An arginine on one helix, flanked by nonpolar side chains and with acidic residues nearby, was the most distinctive residue of the binding site on this acyl carrier protein from the PVC group of bacteria. The binder was an antibody Fv. All structures and outcomes here came from a prediction model, not from measurement, and real binding may differ.

Target sequence: MNEEAFFALAAQVFDVPRETLTRETAYASIPQWDSVNHLRLVMEAEAAFGVHYPLARIPRLKTLADFLNP

Starting Fv: VH: EVQLVQSGAEVKKPGESLKISCRGSGYSSIKEMIGWVRQMPGKGLEWMGIIVLYDGNARYSPSFQGQVTISADKSINTAYLQWSSLKASDTAMYYCARRVFRRGGGRGSVFYWGQGTLVTVSS VL: DIQMTQSPSSLSASVGDRVTITCRASQSIRNYLNWYQQKPGKTPKLLIYAASNLESGVPSRFSGSGSGTDFTLTISSLQPEDFATYYCQQIRRGFRISFGQGTKVEIK

Backbone model:
Amino acid sequence: MNEEAFFALAAQVFDVPRETLTRETAYASIPQWDSVNHLRLVMEAEAAFGVHYPLARIPRLKTLADFLNP
Amino acid sequence: EVQLVQSGAEVKKPGESLKISCRGSGYSSIKEMIGWVRQMPGKGLEWMGIIVLYDGNARYSPSFQGQVTISADKSINTAYLQWSSLKASDTAMYYCARRVFRRGGGRGSVFYWGQGTLVTVSS
Amino acid sequence: DIQMTQSPSSLSASVGDRVTITCRASQSIRNYLNWYQQKPGKTPKLLIYAASNLESGVPSRFSGSGSGTDFTLTISSLQPEDFATYYCQQIRRGFRISFGQGTKVEIK
């Protein structure tokens, strides 16, 4: 998965500037990253990059870096 | 395909409590998000809020915050809309709607609707 | 919060007319806008998603355009079954969804 393309998608989903996001940005560390947008990011990343996140994995995706290794 | 089936029409008096349901048929999914929409007689569609079935996290439109409770039972793939004390002004059609993300990323989502539950509150 | 304003609130038209309905957002929603059709006593039906994409099974006389704050639904040649109320819906924010107030299309 292309890392910069993923961060562009995350910035779009969270509606924040791309430069505010890092690999270490964590679930709920910004108000825009709640469970609704968490699931939105999962499903849009699966669609955009052809990846699959197993259902058990989804609650354990804690940082943006975690998404890069499905 | 998951279909949404809502509970039947209700006739209630002011001050009574009510809990209406929206069940998805088939297997439960931790990705499910269910919204609720009110339509008062002769009026437009009003977004009430949305819930993530997996964790029960509900978010409300400002107009409905504190006015209703949205909840879920993920074990039976069911969302609920609840009033502790109904008012005559709560008379409306209530729709639940399943959020579906469109293929292709960045295309957002759409909603597919249940059949509606008519709630009538009168003396 | 993003407010959606539809224009007009109602209109009268004849079969065969071109109908244009507009929807304006109080702030940019990019292309995160859907259009729904609702006939009396019926569940709303999706017509257009992401501002301009036609839903499967929807007749090609329906089209959507716009981005940012200004959006248009067009019916190129109104048919008898198109007399209904039309709603825009913004979905830019994950949980802050809103509808326009609706546009009722009536027989002239």
């Amino acid at each position: 998965m292309n890392e910069e393309a993923f961060f562009a998608l995350a910035a779009q989903v969270f509606d924040v500037p791309r430069e505010t996001l890092t690999r270490e940005t964590a679930y709920a560390s910004i108000p825009q990253w709640d469970s609704v947008n968490h699931l939105r990011l999962v499903m849009e990343a699966e669609a955009a990059f052809g990846v699959h996140y197993p259902l058990a994995r989804i609650p354990r995706l804690k940082t943006l870096a975690d998404f890069l290794n499905p | 395909e998951v279909q949404l089936v809502q509970s039947g029409a209700e006739v209630k008096k002011p001050g009574e409590s009510l809990k209406i349901s929206c069940r998805g048929s088939g297997y439960s999914s931790i990705k499910e998000m269910i919204g609720w929409v009110r339509q008062m007689p002769g009026k437009g569609l009003e977004w009430m809020g949305i819930i993530v079935l997996y964790d029960g996290n509900a978010r409300y439109s400002p107009s409905f915050q504190g006015q209703v409770t949205i909840s879920a039972d993920k074990s039976i793939n069911t969302a609920y809309l609840q009033w502790s004390s109904l008012k005559a002004s709560d008379t409306a059609m209530y729709y639940c709607a399943r959020r579906v993300f469109r293929r292709g990323g960045g295309r957002g989502s759409v909603f597919y609707w249940g059949q509606g539950t008519l709630v009538t509150v009168s003396s | 919060d993003i407010q959606m304003t539809q224009s007009p609130s109602s209109l009268s038209a004849s079969v065969g007319d071109r109908v244009t309905i507009t929807c304006r957002a109080s702030q940019s929603i990019r292309n995160y806008l859907n259009w729904y059709q609702q006939k009396p006593g019926k569940t709303p039906k999706l017509l257009i998603y992401a501002a301009s994409n036609l839903e499967s099974g929807v007749p090609s006389r329906f089209s959507g355009s716009g981005s940012g704050t200004d959006f248009t639904l067009t019916i190129s040649s109104l048919q008898p079954e198109d007399f209904a109320t039309y709603y825009c819906q913004q979905i830019r924010r994950g949980f802050r969804i809103s509808f326009g107030q609706g546009t009722k299309v009536e027989i002239k």

Binder residues are marked HC (heavy chain) or LC (light chain) and numbered sequentially along each chain; unmarked residues belong to the target.

In the starting model, CDR-H1 lay against Met43, Leu55 and Ile58, and CDR-H2 covered Ser35, Val36 and Leu39. HC Phe101 rested on Arg40, the helical arginine, while the light chain reached Gln12 and Asp15. The starting Fv served as the first lead, and each design was built on and compared with the current lead.

## Design 1: HC V52I

HC V52I, in CDR-H2, left the score about level. Valine had packed against Ser35, Val36 and Leu39, and isoleucine kept only Val36 and Leu39. The hydrogen bond from HC Asp55 to Ser35 also disappeared. The nonpolar patch seemed to accept an extra carbon without rewarding it, and valine stayed.

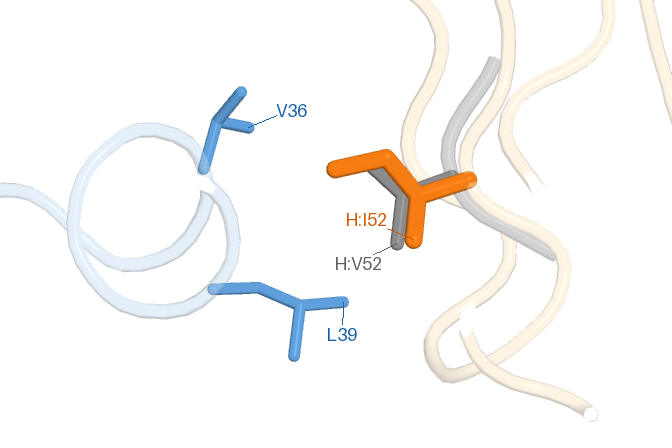
HC V52I beside Val36 and Leu39, with the old binder overlaid on the new pose; in the close-ups the old side chain is gray, the new one orange and target residues blue. Here and below, any dashes link polar atoms that lie close in one sampled model; the text follows the consensus of the predictions, so the two can differ.

## Design 2: HC M33W

The CDR-H1 mutation HC M33W scored on a par with the current lead. Tryptophan kept methionine's contacts with Val36 and Leu39 and added Arg40, but HC Val52 lost Ser35 and Val36. The bulky ring may simply have traded one set of contacts for another. It was not kept.

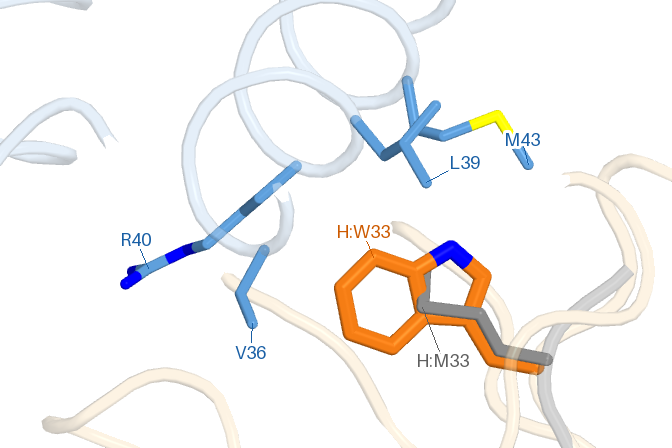
HC M33W with Val36, Leu39, Arg40 and Met43, the old binder overlaid on the new pose.

## Design 3: HC N57G

With HC N57G in CDR-H2, the score was essentially unchanged. Asparagine had hydrogen-bonded to Ser35, whereas glycine made no lasting contact. That bond apparently contributed little, as is common when water can take a partner's place. The current lead stood.

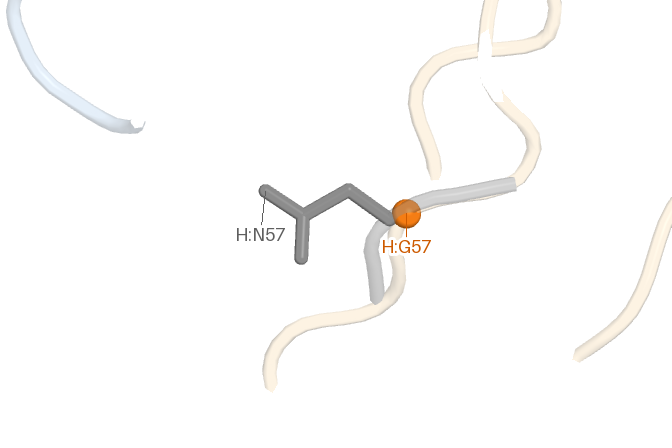
HC N57G, with the old binder overlaid on the new pose and no target residue near enough to draw.

## Design 4: HC G104Q

HC G104Q, in CDR-H3, was neither superior nor inferior by the score. Glycine had only grazed Ala47, and glutamine found no stable partner, so the position seemed to lie outside the working interface. Glycine was retained.

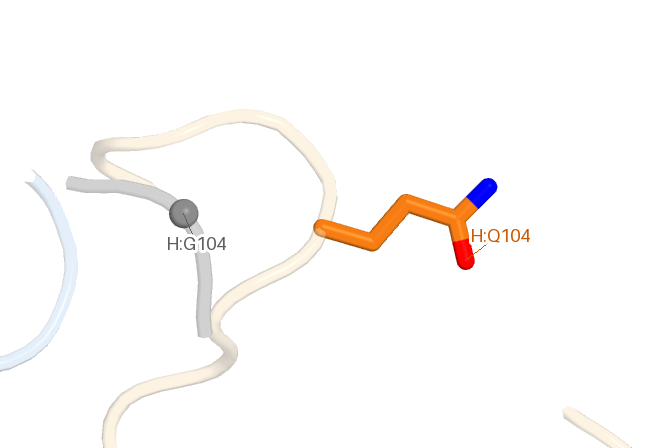
HC G104Q, with the old binder overlaid on the new pose and no target residue in drawing range.

## Design 5: LC R92H

LC R92H in CDR-L3 gave a comparable score. Arginine had formed a salt bridge with Asp15; histidine hydrogen-bonded to that residue and packed against it instead. The backbone hydrogen bond to Arg40 survived. A full positive charge thus appeared dispensable here, though the mutation was not adopted.

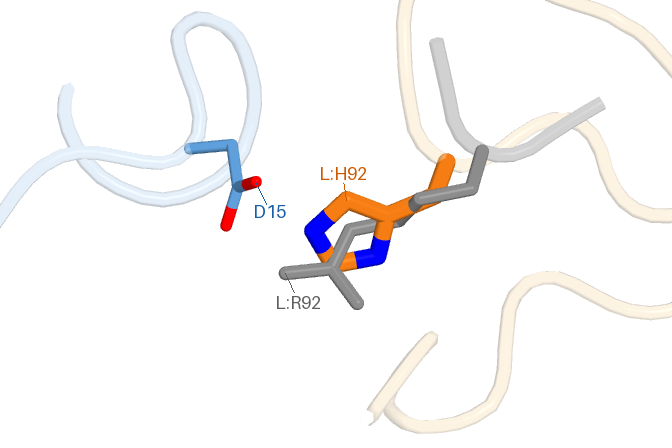
LC R92H next to Asp15.

## Design 6: HC G106S

The score hardly moved with HC G106S in CDR-H3. Glycine's backbone had hydrogen-bonded to Glu44, while serine merely brushed Gln12 and Glu44. The same bond had vanished in other designs without penalty, suggesting it mattered little. The current lead was unchanged.

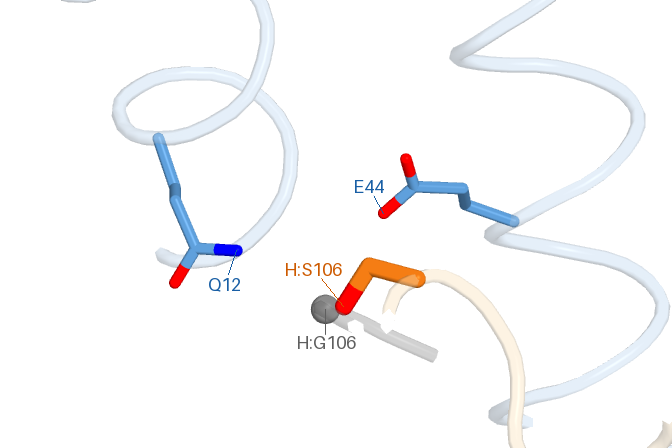
HC G106S near Gln12 and Glu44.

## Design 7: HC Y54R

HC Y54R, in CDR-H2, was inferior by the score. Tyrosine had made only glancing contact with Pro59, and with arginine the model could not place the binder reliably. A charge may have been unwelcome beside this nonpolar edge, but the contacts did not establish a cause. Tyrosine stayed.

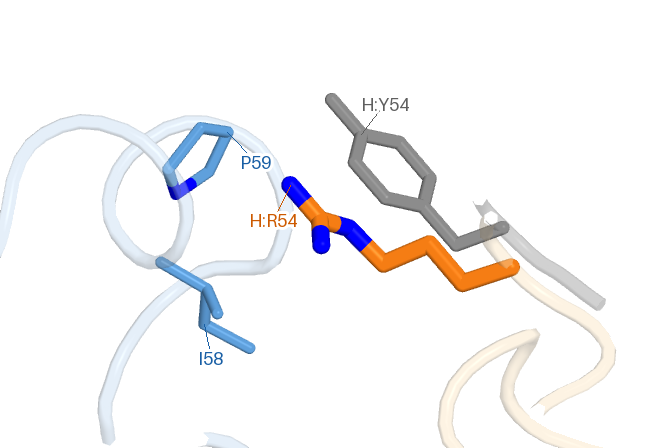
HC Y54R near Ile58 and Pro59.

## Design 8: LC I91D

LC I91D in CDR-L3 was far superior by the score. Isoleucine had had no persistent contact with the target. Aspartate formed a salt bridge with Arg40, along with a backbone hydrogen bond to it, and HC Asn57 gained a hydrogen bond to Asp34. The likely explanation was that the target's arginine now had a counter-charge within an otherwise arginine-rich binder loop. This design became the current lead.

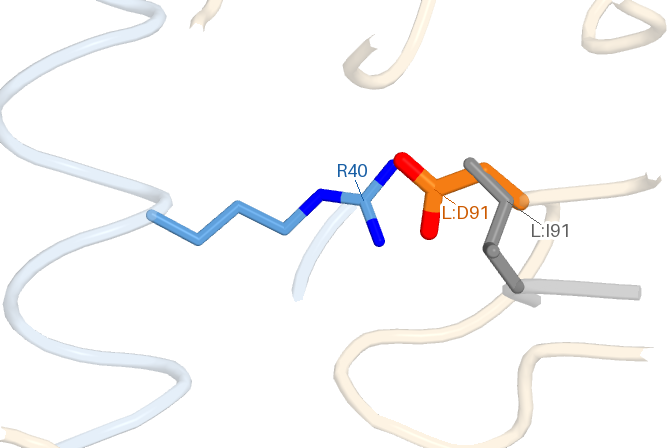
LC I91D with Arg40.

## Design 9: HC K31Y

By the score, the CDR-H1 mutation HC K31Y was inferior. Lysine had laid its aliphatic stem against Met43, Leu55 and Ile58 while its tip paired with Glu46. Tyrosine kept that packing and added Leu39, but gave up the salt bridge, and HC Ile30 lost Pro59. Extra nonpolar contact apparently could not replace the charge pair, so lysine remained.

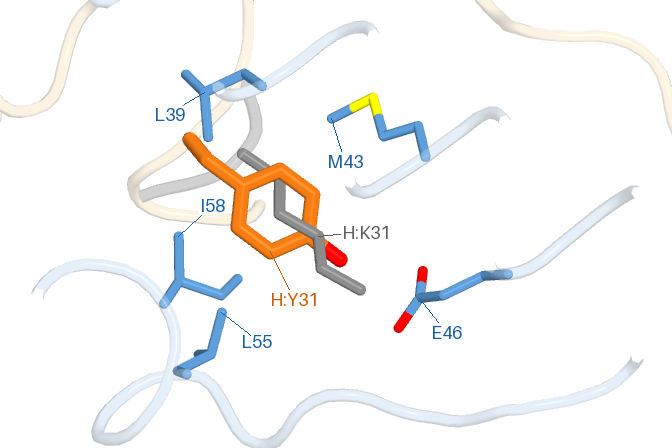
HC K31Y among Leu39, Met43, Glu46, Leu55 and Ile58.

## Design 10: LC D91L

LC D91L proved far inferior by the score. Leucine scarcely reached Arg40, losing both the salt bridge and the backbone hydrogen bond, and HC Asn57 let go of Asp34. Because leucine resembles aspartate in shape, the result pointed to the carboxylate as the feature that mattered. Aspartate was kept.

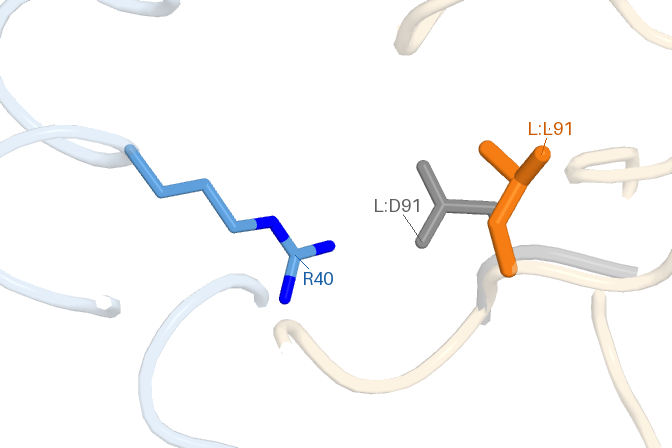
LC D91L with Arg40.

## Design 11: HC N57H

HC N57H was superior by the score. In the current lead, asparagine had hydrogen-bonded to Asp34 and Ser35. Histidine dropped Ser35 but kept the bond to Asp34 and also packed against it. Together with the neutral glycine result on the starting Fv, this suggested that Ser35 was an optional partner and that a polar ring fitted better against the loop aspartate. The mutation was carried forward.

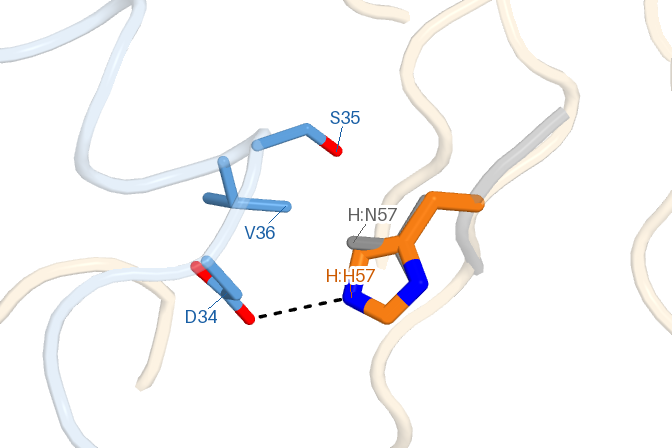
HC N57H beside Asp34, Ser35 and Val36.

## Design 12: HC K31Y

On the lead carrying HC His57, HC K31Y was far inferior by the score. Tyrosine again gained Leu39 and forfeited the salt bridge to Glu46. This time HC His57 also lost its hydrogen bond to Asp34, and HC Ile50 came off Val36, which may explain the steeper drop despite new contacts from LC Arg92. The mutation was discarded.

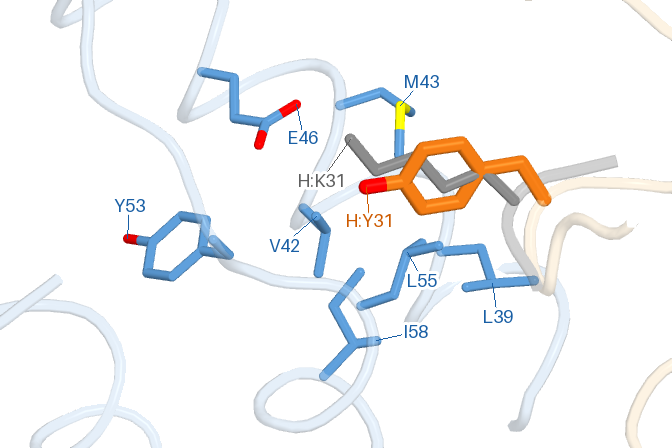
HC K31Y surrounded by Leu39, Val42, Met43, Glu46, Tyr53, Leu55 and Ile58.

## Design 13: HC F101Y

HC F101Y, in CDR-H3, came out inferior by the score. Both rings packed on Arg40, Met43 and Glu44, but with tyrosine the salt bridge from LC Asp91 to Arg40 was lost, as was the backbone hydrogen bond from LC Gly94. The added hydroxyl may, in this background, have disturbed the arrangement around the arginine. Phenylalanine stayed.

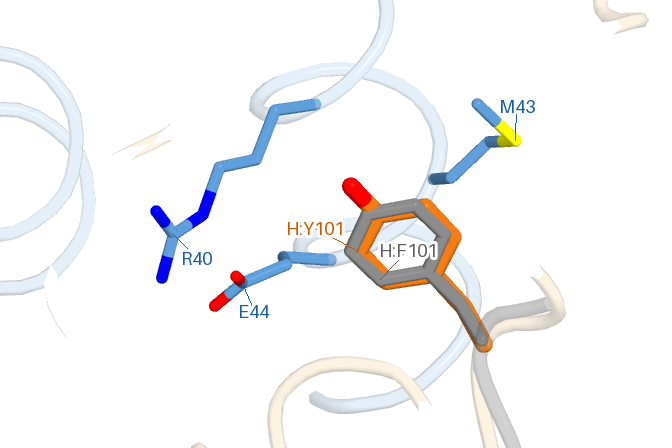
HC F101Y against Arg40, Met43 and Glu44.

## Design 14: LC D91L

Made on the current lead, LC D91L was again far inferior by the score. Aspartate's bonds to Arg40 were gone, and leucine held no lasting contact. HC Ile30 also slipped off Ile58 and Pro59. Gains elsewhere, including a salt bridge from LC Arg92 to Asp15, did not compensate, and aspartate remained.

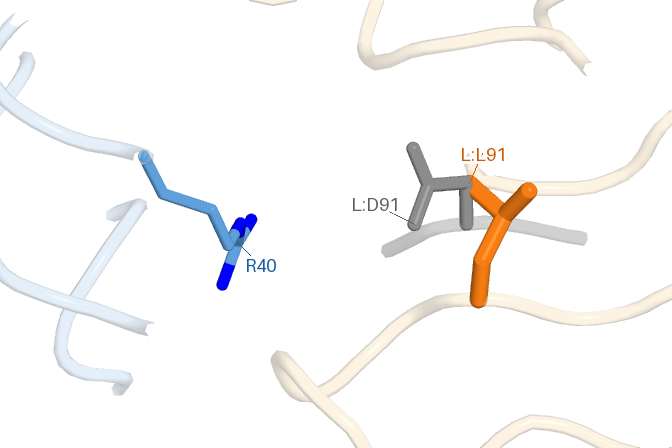
LC D91L near Arg40.

## Design 15: HC I50R

The CDR-H2 mutation HC I50R was far inferior by the score. Isoleucine had packed on Val36; arginine kept that contact and added a hydrogen bond to Ser35, but the binder shifted. HC Ile30 left Ile58 and Pro59, and HC Lys31 left Leu55. A long, charged side chain probably could not fit over Val36 in the previous pose. It was rejected.

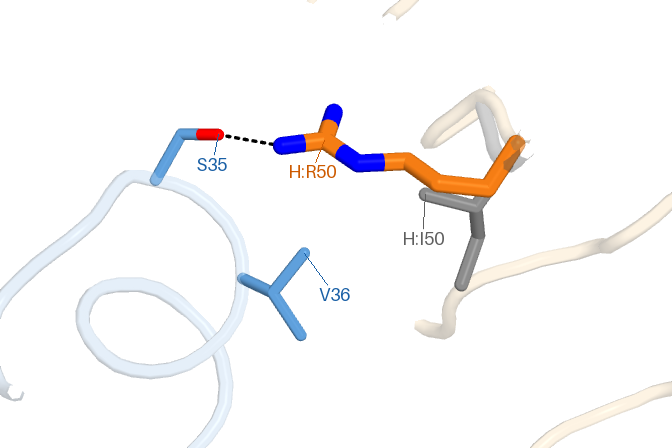
HC I50R with Ser35 and Val36, the old binder overlaid on the new pose.

## Design 16: LC R92G

LC R92G was superior by the score. By this stage the arginine only skimmed Gln12 and Arg40, and glycine likewise just grazed Arg40. The gains came elsewhere: LC Arg96 formed a salt bridge with Asp15, and HC Arg59 hydrogen-bonded to the backbone of Pro31. Since histidine had been neutral on the starting Fv, losing the charge might not be the whole reason; glycine's small size and flexibility may have let CDR-L3 settle. This became the current lead.

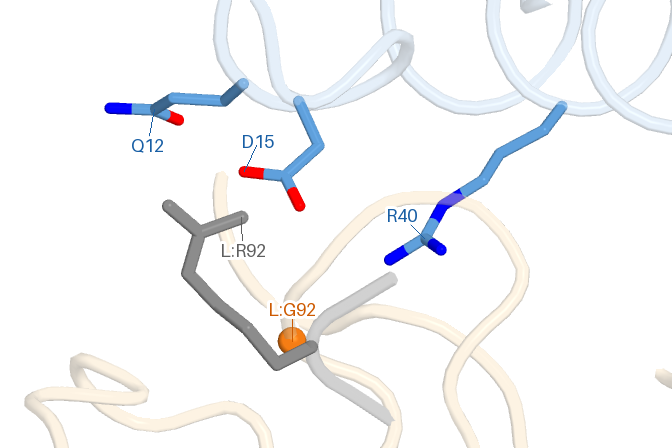
LC R92G with Gln12, Asp15 and Arg40.

## Design 17: HC F101Y

With LC Gly92 in place, HC F101Y scored about the same as the current lead. Tyrosine left Arg40, kept Met43 and Glu44, reached Ala47 and hydrogen-bonded to Glu44. The LC Asp91 salt bridge survived this time, which may be why the earlier penalty did not recur. Phenylalanine was retained.

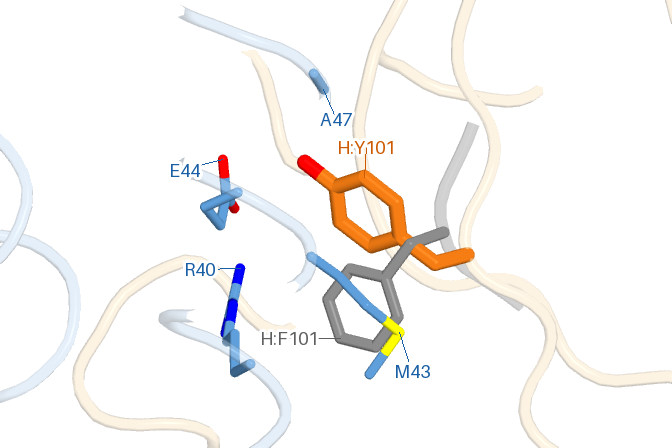
HC F101Y with Arg40, Met43, Glu44 and Ala47.

## The final lead

Design 16 was the best overall, carrying LC I91D, HC N57H and LC R92G. It was far superior to the starting Fv by the score, and its interface was predicted with confidence.

Final sequence: VH: EVQLVQSGAEVKKPGESLKISCRGSGYSSIKEMIGWVRQMPGKGLEWMGIIVLYDGHARYSPSFQGQVTISADKSINTAYLQWSSLKASDTAMYYCARRVFRRGGGRGSVFYWGQGTLVTVSS VL: DIQMTQSPSSLSASVGDRVTITCRASQSIRNYLNWYQQKPGKTPKLLIYAASNLESGVPSRFSGSGSGTDFTLTISSLQPEDFATYYCQQDGRGFRISFGQGTKVEIK

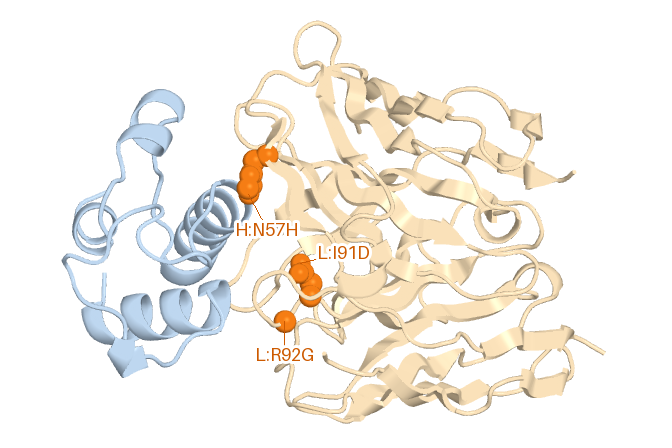
The final complex, with the target pale blue, the binder pale orange and the side chains that differ from the start as orange spheres.

## What the target wanted

Above all, the predictions favored an acidic partner for Arg40, supplied by aspartate at LC 91; isoleucine and leucine there fared far worse. They also favored lysine at HC 31, which both covered the Met43, Leu55 and Ile58 patch and paired with Glu46. Histidine at HC 57 suited Asp34, and glycine was preferred to arginine at LC 92, with LC Arg93 and LC Arg96 engaging Asp15.

In the models, Val36 and Leu39 were well served by moderate nonpolar side chains at HC 33, 50 and 52, and enlarging HC 33 or 52 brought nothing. Phenylalanine at HC 101 was the safer ring over Arg40, Met43 and Glu44. The predictions argued against arginine at HC 50 or HC 54, and against giving up the salt bridge to Arg40 or Glu46 for a less polar side chain.